Student: A tryptophan sits on a helix at this site on the target, a putative pre-16S rRNA nuclease from Pseudomonadota.

The target sequence is: MNTLLGFDFGERRIGVATGQTRTRTATALTTLTWGPEAPLPWDRIAALIREWQPDALVVGLPLHGDGTESTMAARVRRFARQLAGRFRRPVHFVDEYLTSWAAERSGARGARIDAEAARLLLQDWLDRQA

The starting 77-residue minibinder is: MSRLRRLSREEDERLARMAREAEEELRRRAPGISPDDAAGMIALAIRAWRRAGGPVTARNIFQEARDYYEERRRERQ

Backbone model:
Amino acid sequence: MNTLLGFDFGERRIGVATGQTRTRTATALTTLTWGPEAPLPWDRIAALIREWQPDALVVGLPLHGDGTESTMAARVRRFARQLAGRFRRPVHFVDEYLTSWAAERSGARGARIDAEAARLLLQDWLDRQA
Amino acid sequence: MSRLRRLSREEDERLARMAREAEEELRRRAPGISPDDAAGMIALAIRAWRRAGGPVTARNIFQEARDYYEERRRERQ
Repeated sequence: MNTLLGFDFGERRIGVATGQTRTRTATALTTLTWGPEAPLPWDRIAALIREWQPDALVVGLPLHGDGTESTMAARVRRFARQLAGRFRRPVHFVDEYLTSWAAERSGARGARIDAEAARLLLQDWLDRQA
Repeated sequence: MSRLRRLSREEDERLARMAREAEEELRRRAPGISPDDAAGMIALAIRAWRRAGGPVTARNIFQEARDYYEERRRERQ
């Protein structure tokens, strides 16, 4: 297992990062965005997988602070199933805990999704593999 | 090793206070930022500082969120 892609999934944005197991380093790659009526950009995700040839995929799973699943977690699990079905690569989760402050704010509940958010979750997964 | 794990009530209350302080400062220092963007950048900064295992303070959260904001402003230009 050498190369990974990490995903931070949101309603209209997906942050993407690449990771290398040998160096245990994650790097922000790109942010995928789409309009409210547009479908999820599976062709762009497929292009990234074709380019990077990841051995596995990592997805952030948003949880409440007490460990119960947020409403967004169900959507993330569906996204992960679609990744596994479409690309036939192992998919791993990284738990991410939501503060009570964030739960009260729409802009913070899903977290600001971008490539840096994906880098952080992928780096966390890489650190756990030591 | 990852340091992200469940939040005790005390940790959550402390983080919430620091987040509110940093959020207010960010909106004061960046008058063009929307409330949703400010909250999102503060949330991202908290994730970054908690993951790093370093001191999670209102100052560190604010500074990280401000850097995110300035980076995005440059990208739009």

Tutor: Every structure and binding effect here is predicted by computation, not measured. Each round makes substitutions in the best binder so far, the incumbent, and is compared with it.

Student: Binder L7 hydrogen-bonds backbone to backbone with target G65, and both L7 and L15 rest against target T99. Would L7S+L15R leave binding unaffected?

Tutor: No, predicted binding drops sharply, and the start remains the incumbent. The variant cannot be placed reliably. Losing nonpolar cover over T99 may be responsible, but neither substitution can be singled out.

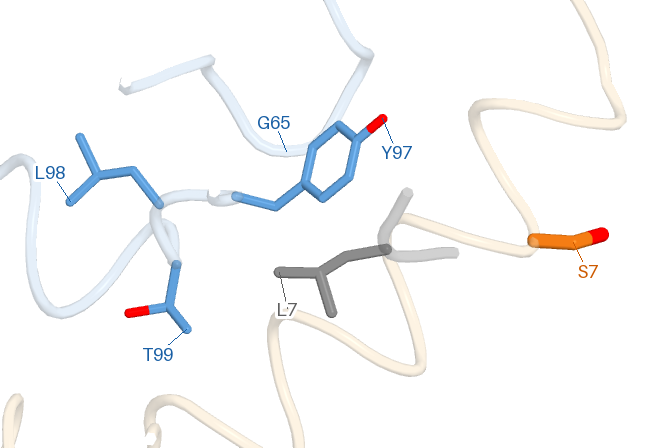
L7S overlaid on the starting pose near target G65, Y97, L98 and T99, with the old side chain gray, the new one orange and target residues blue. Each close-up shows one of several predicted models, with close polar atoms joined by dashes; some don't hold up in repeat predictions, and the text doesn't count them.

Student: Binder Y68, on helix 3, lies against target E116. Is Y68F beneficial, detrimental or neutral?

Tutor: Neutral in the prediction, so it is not kept. Phenylalanine only grazes E116, and the hydroxyl appears dispensable.

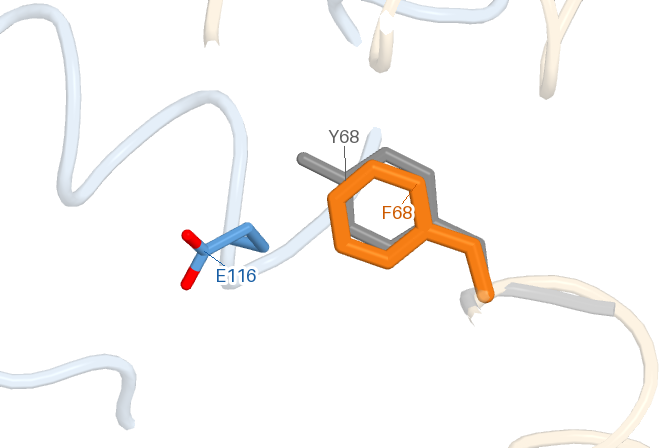
Y68F beside target E116.

Student: Binder E23, on helix 1, touches target W101 and R105, hydrogen-bonding to the first and forming a salt bridge with the second. Should E23V go forward?

Tutor: No, it is predicted to undermine binding. Valine still touches W101, but the hydrogen bond and salt bridge disappear. The carboxylate probably matters because it can serve both partners at once.

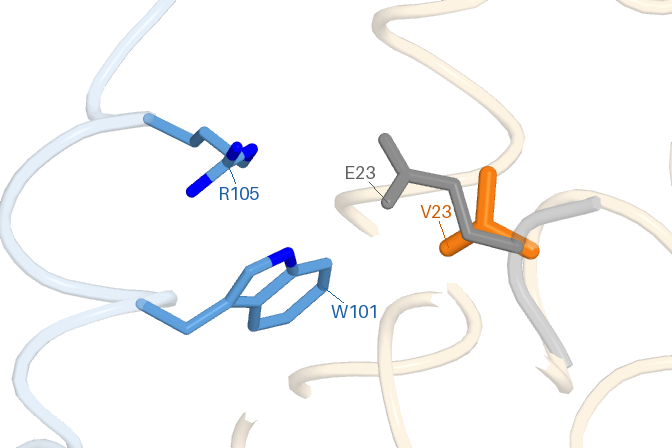
E23V with target W101 and R105.

Student: Binder A43, on helix 2, nestles against target W101 and A108, while Y68 meets E116. Does A43V+Y68D gain or lose affinity?

Tutor: It is expected to lose a great deal and is rejected. No dependable complex emerges. Valine might crowd the tryptophan, or aspartate might repel E116; the pair leaves this unresolved.

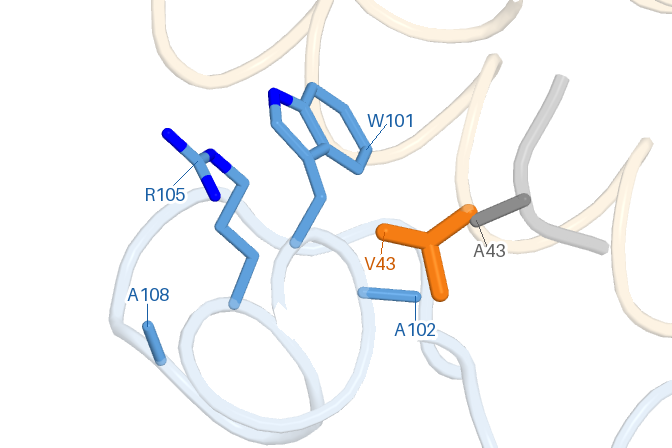
A43V among target W101, A102, R105 and A108.

Student: Binder D37, on helix 2, forms a salt bridge with target R112. Would D37E leave binding unaffected?

Tutor: Yes, essentially, as modelled, and the incumbent stays. Glutamate keeps the charge but makes no lasting target contact, suggesting that the bridge contributes little.

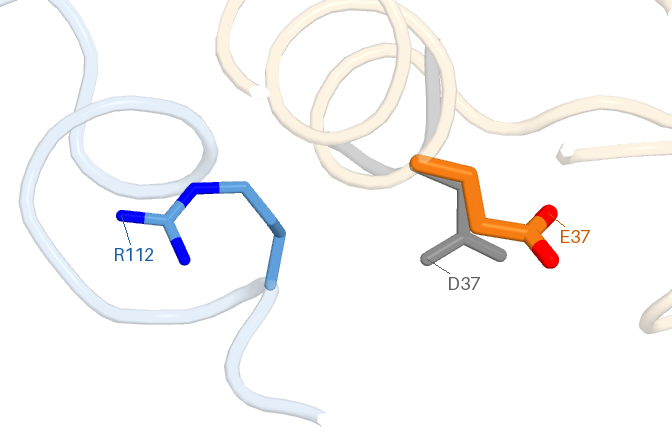
D37E near target R112.

Student: What label fits D37W, which replaces that same partner of R112 with a large aromatic?

Tutor: Neutral again by prediction, and not retained. The tryptophan does not settle against the target either. This position seems to tolerate changes in both size and charge.

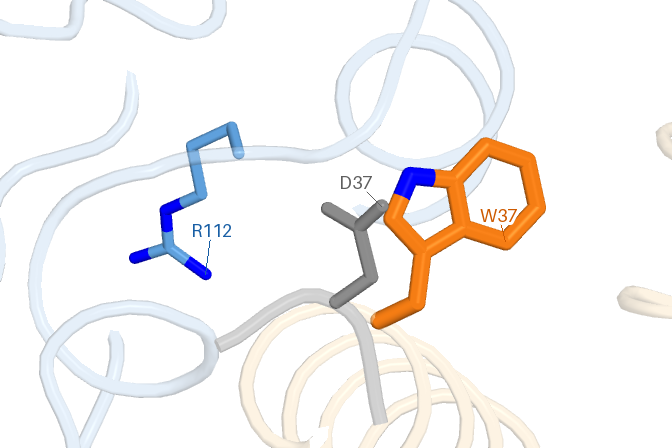
D37W near target R112.

Student: Binder E23 engages target W101 and R105, and I46, on helix 2, leans on W101. Should E23L+I46N be adopted?

Tutor: No, computed binding is far weaker, with no trustworthy placement. Leucine, like valine, lacks the carboxylate, and asparagine puts a polar group beside the tryptophan ring. Both could contribute.

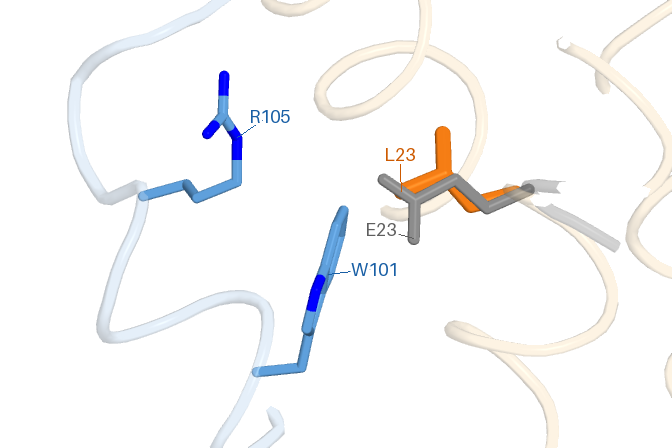
E23L with target W101 and R105.

Student: In the binder's N-terminal loop, M1 brushes target D127, and L4 brushes Y97 and R128. Is M1P+L4N likely to gain or lose affinity?

Tutor: It is predicted to gain, and becomes the incumbent. Proline makes no persistent contact, while N4 has a backbone hydrogen bond to R128. The loop may sit better along this polar patch, though the credit belongs to the pair.

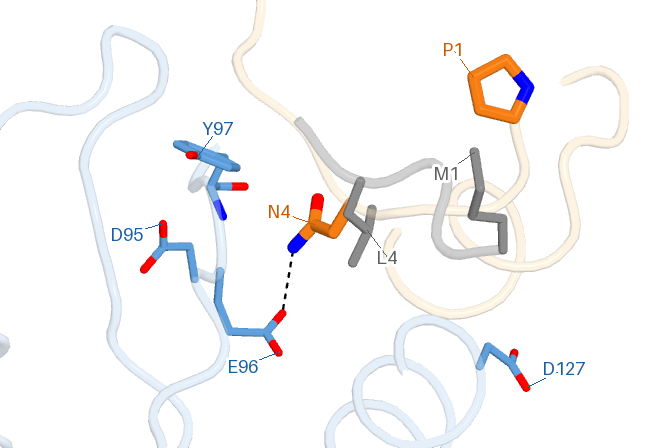
M1P+L4N near target D95, E96, Y97 and D127.

Student: Binder D12, on helix 1, touches target T99 and hydrogen-bonds to both the side chain and backbone of S100; D37 pairs with R112. Would D12E+D37E leave binding unchanged?

Tutor: No, modelled binding drops, so the pair is discarded. E12 keeps those contacts and E37 loses its bridge. Binder D36 also loses target S106 and G107, and binder A39 loses W101. Since D37E alone was neutral in the starting design, I suspect the longer E12 shifts the fit.

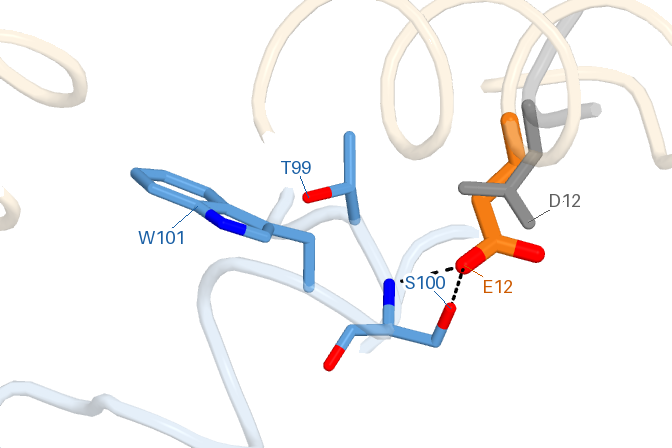
D12E beside target T99, S100 and W101.

Student: Binder A16, on helix 1, only skims target S100 and W101. How would you label A16S?

Tutor: Beneficial, according to the prediction, and it joins the incumbent. Serine sits against W101 and hydrogen-bonds to its backbone. A hydroxyl probably suits this spot by reaching a polar partner with little added bulk.

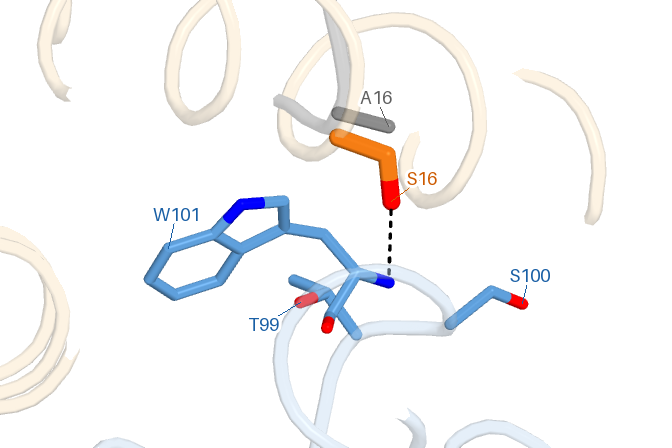
A16S beside target T99, S100 and W101.

Student: Binder R72, on helix 3, forms a salt bridge with target D114. Should R72L be carried forward?

Tutor: No, it is predicted to weaken binding greatly. Leucine touches target R112 but cannot replace the bridge, and binder R3 loses a bridge to target D124 too. Positive charge probably suits the acidic neighborhood of D114 and E116.

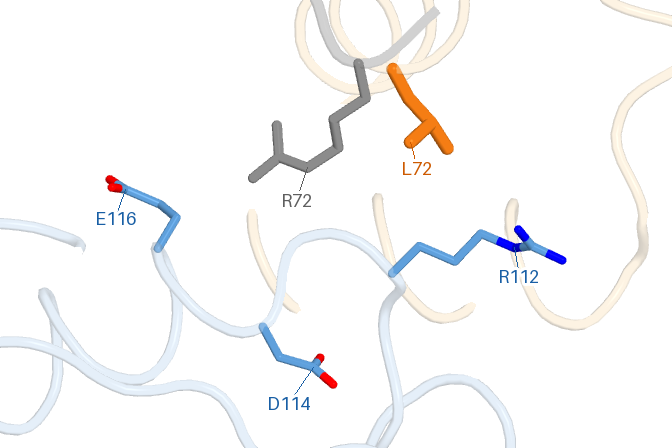
R72L near target R112, D114 and E116.

Student: On helix 1, binder L15 contacts target T99 and A19 contacts W101. Would L15F+A19V gain or lose affinity?

Tutor: A large loss is expected, so the incumbent stands. Both residues keep their partners, while contacts along the binder's N-terminal loop rearrange. Extra bulk may disturb a close fit, but the contacts do not clearly explain so large a drop.

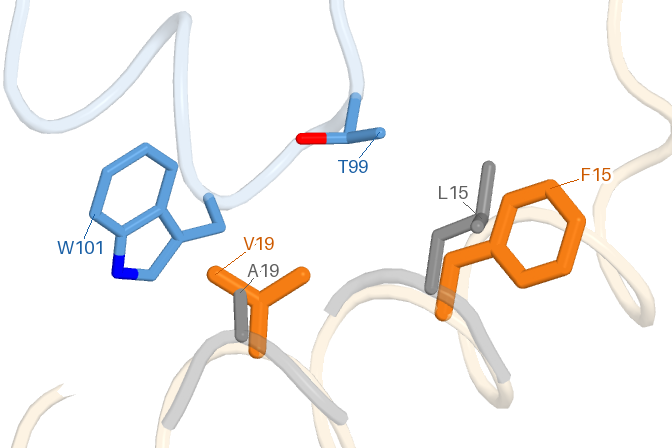
L15F+A19V against target T99 and W101.

Student: On helix 2, binder G40 lightly touches target G107, A108 and R112, and R47 forms salt bridges with target D8 and E96. Is binding indifferent to G40S+R47M?

Tutor: No, predicted binding rises, making this the new incumbent. S40 rests against R112, and M47 fits against target E96, A117, L120 and L121. Binder R51 now bridges to E96. Methionine plausibly suits this largely nonpolar patch while R51 takes over the charge pairing, though serine may also contribute.

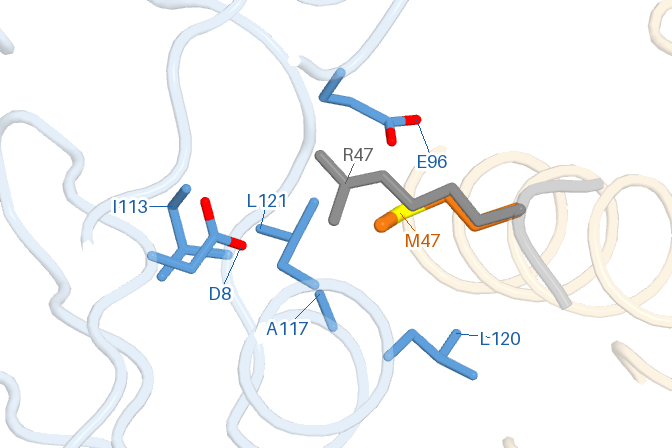
R47M among target D8, E96, I113, A117, L120 and L121.

Student: Binder R6, in the loop, touches target D66 and Y97 and hydrogen-bonds to the D66 backbone; I46 touches W101. Is R6P+I46V beneficial, detrimental or neutral?

Tutor: Neutral as computed, and not adopted. Proline retains only Y97, and valine has no stable target contact. The lost interactions may be minor, or offset by proline stiffening the loop.

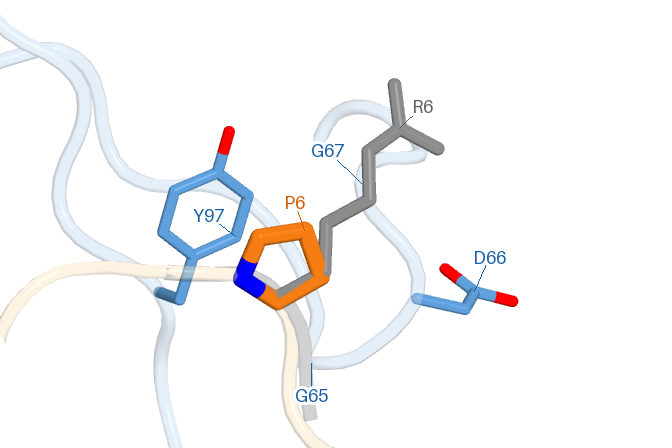
R6P near target G65, D66, G67 and Y97.

Student: On helix 2, binder D36 just reaches target R112, and M41 just reaches D114. Should D36E+M41F be included?

Tutor: No, the pair is predicted to reduce binding. E36 gains a salt bridge to target R109, while F41 finds no consistent partner. Binder M47 and R51 both lose target E96, with R51 turning toward Q123 and D127. The new bridge may come at the cost of how helix 2 sits.

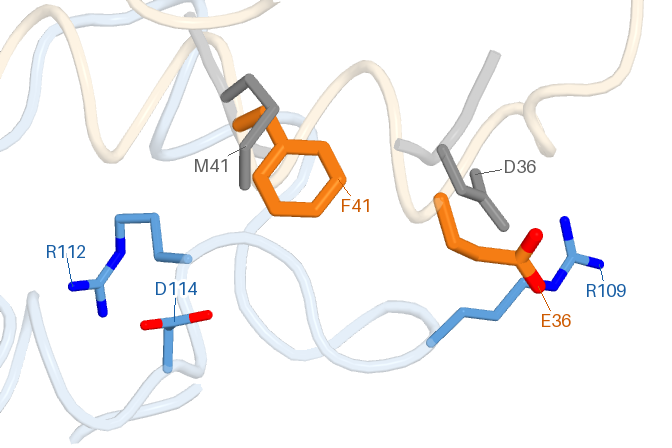
D36E+M41F near target R109, R112 and D114.

Student: In the current incumbent, binder Y68 only grazes target E116. Does Y68F gain or lose affinity here?

Tutor: Probably neither; predicted affinity holds, and tyrosine stays. Phenylalanine lies more closely against E116, but again the hydroxyl seems to matter little.

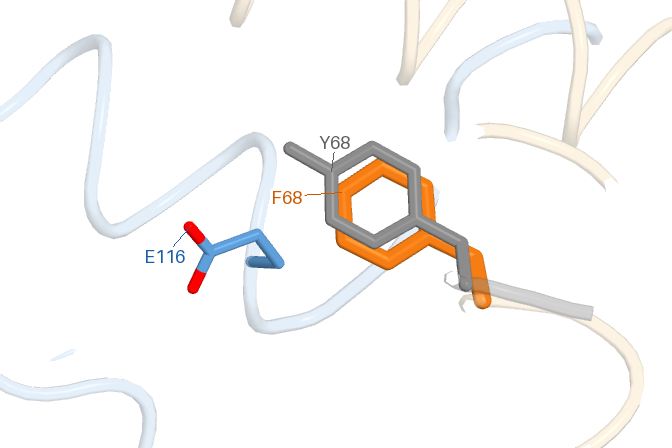
Y68F beside target E116 in the updated binder.

Student: Which design is best overall?

Tutor: The one carrying M1P+L4N+A16S+G40S+R47M. It is predicted to bind far better than the start, with a confidently modelled interface.

Its sequence is: PSRNRRLSREEDERLSRMAREAEEELRRRAPGISPDDAASMIALAIMAWRRAGGPVTARNIFQEARDYYEERRRERQ

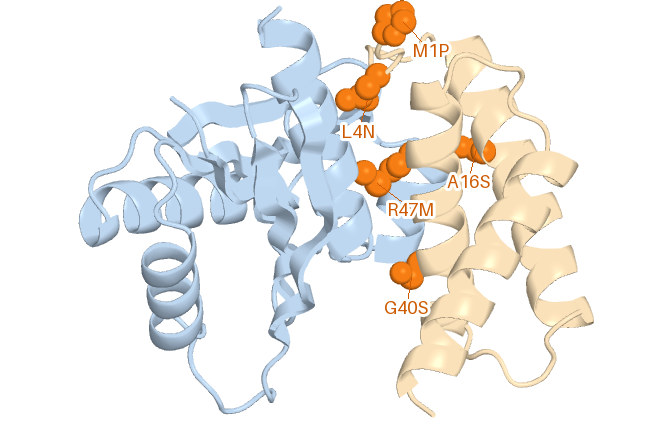
The final complex, with the target pale blue, the binder pale orange and the side chains that differ from the start as orange spheres.

Student: So what does this target want from a binder?

Tutor: The predictions favor a close fit around target W101, supplied by binder A19, I42, A43 and I46, with the hydroxyl of S16 reaching its backbone and the carboxylate of E23 linking it to R105. Next to that, binder L7 and L15 cover target T99, and the short D12 hydrogen-bonds to S100.

The favored design also sets nonpolar L44 and M47 against the patch around target A117, with small S40 at R112. Binder R51 pairs with target E96 and D124, R72 with D114, and polar N4 hydrogen-bonds to D95, D124 and R128.

The predictions argue against replacing E23 or R72 with nonpolar residues. Less certainly, since these substitutions came in pairs, they discourage lengthening D12, enlarging L15, A19 or A43, and making L7, L15 or I46 polar. Binder position 37 appears tolerant, and position 68 takes tyrosine or phenylalanine. Above all, they favor judging each contact within the whole interface: some salt bridges look expendable, and a new one need not improve the design.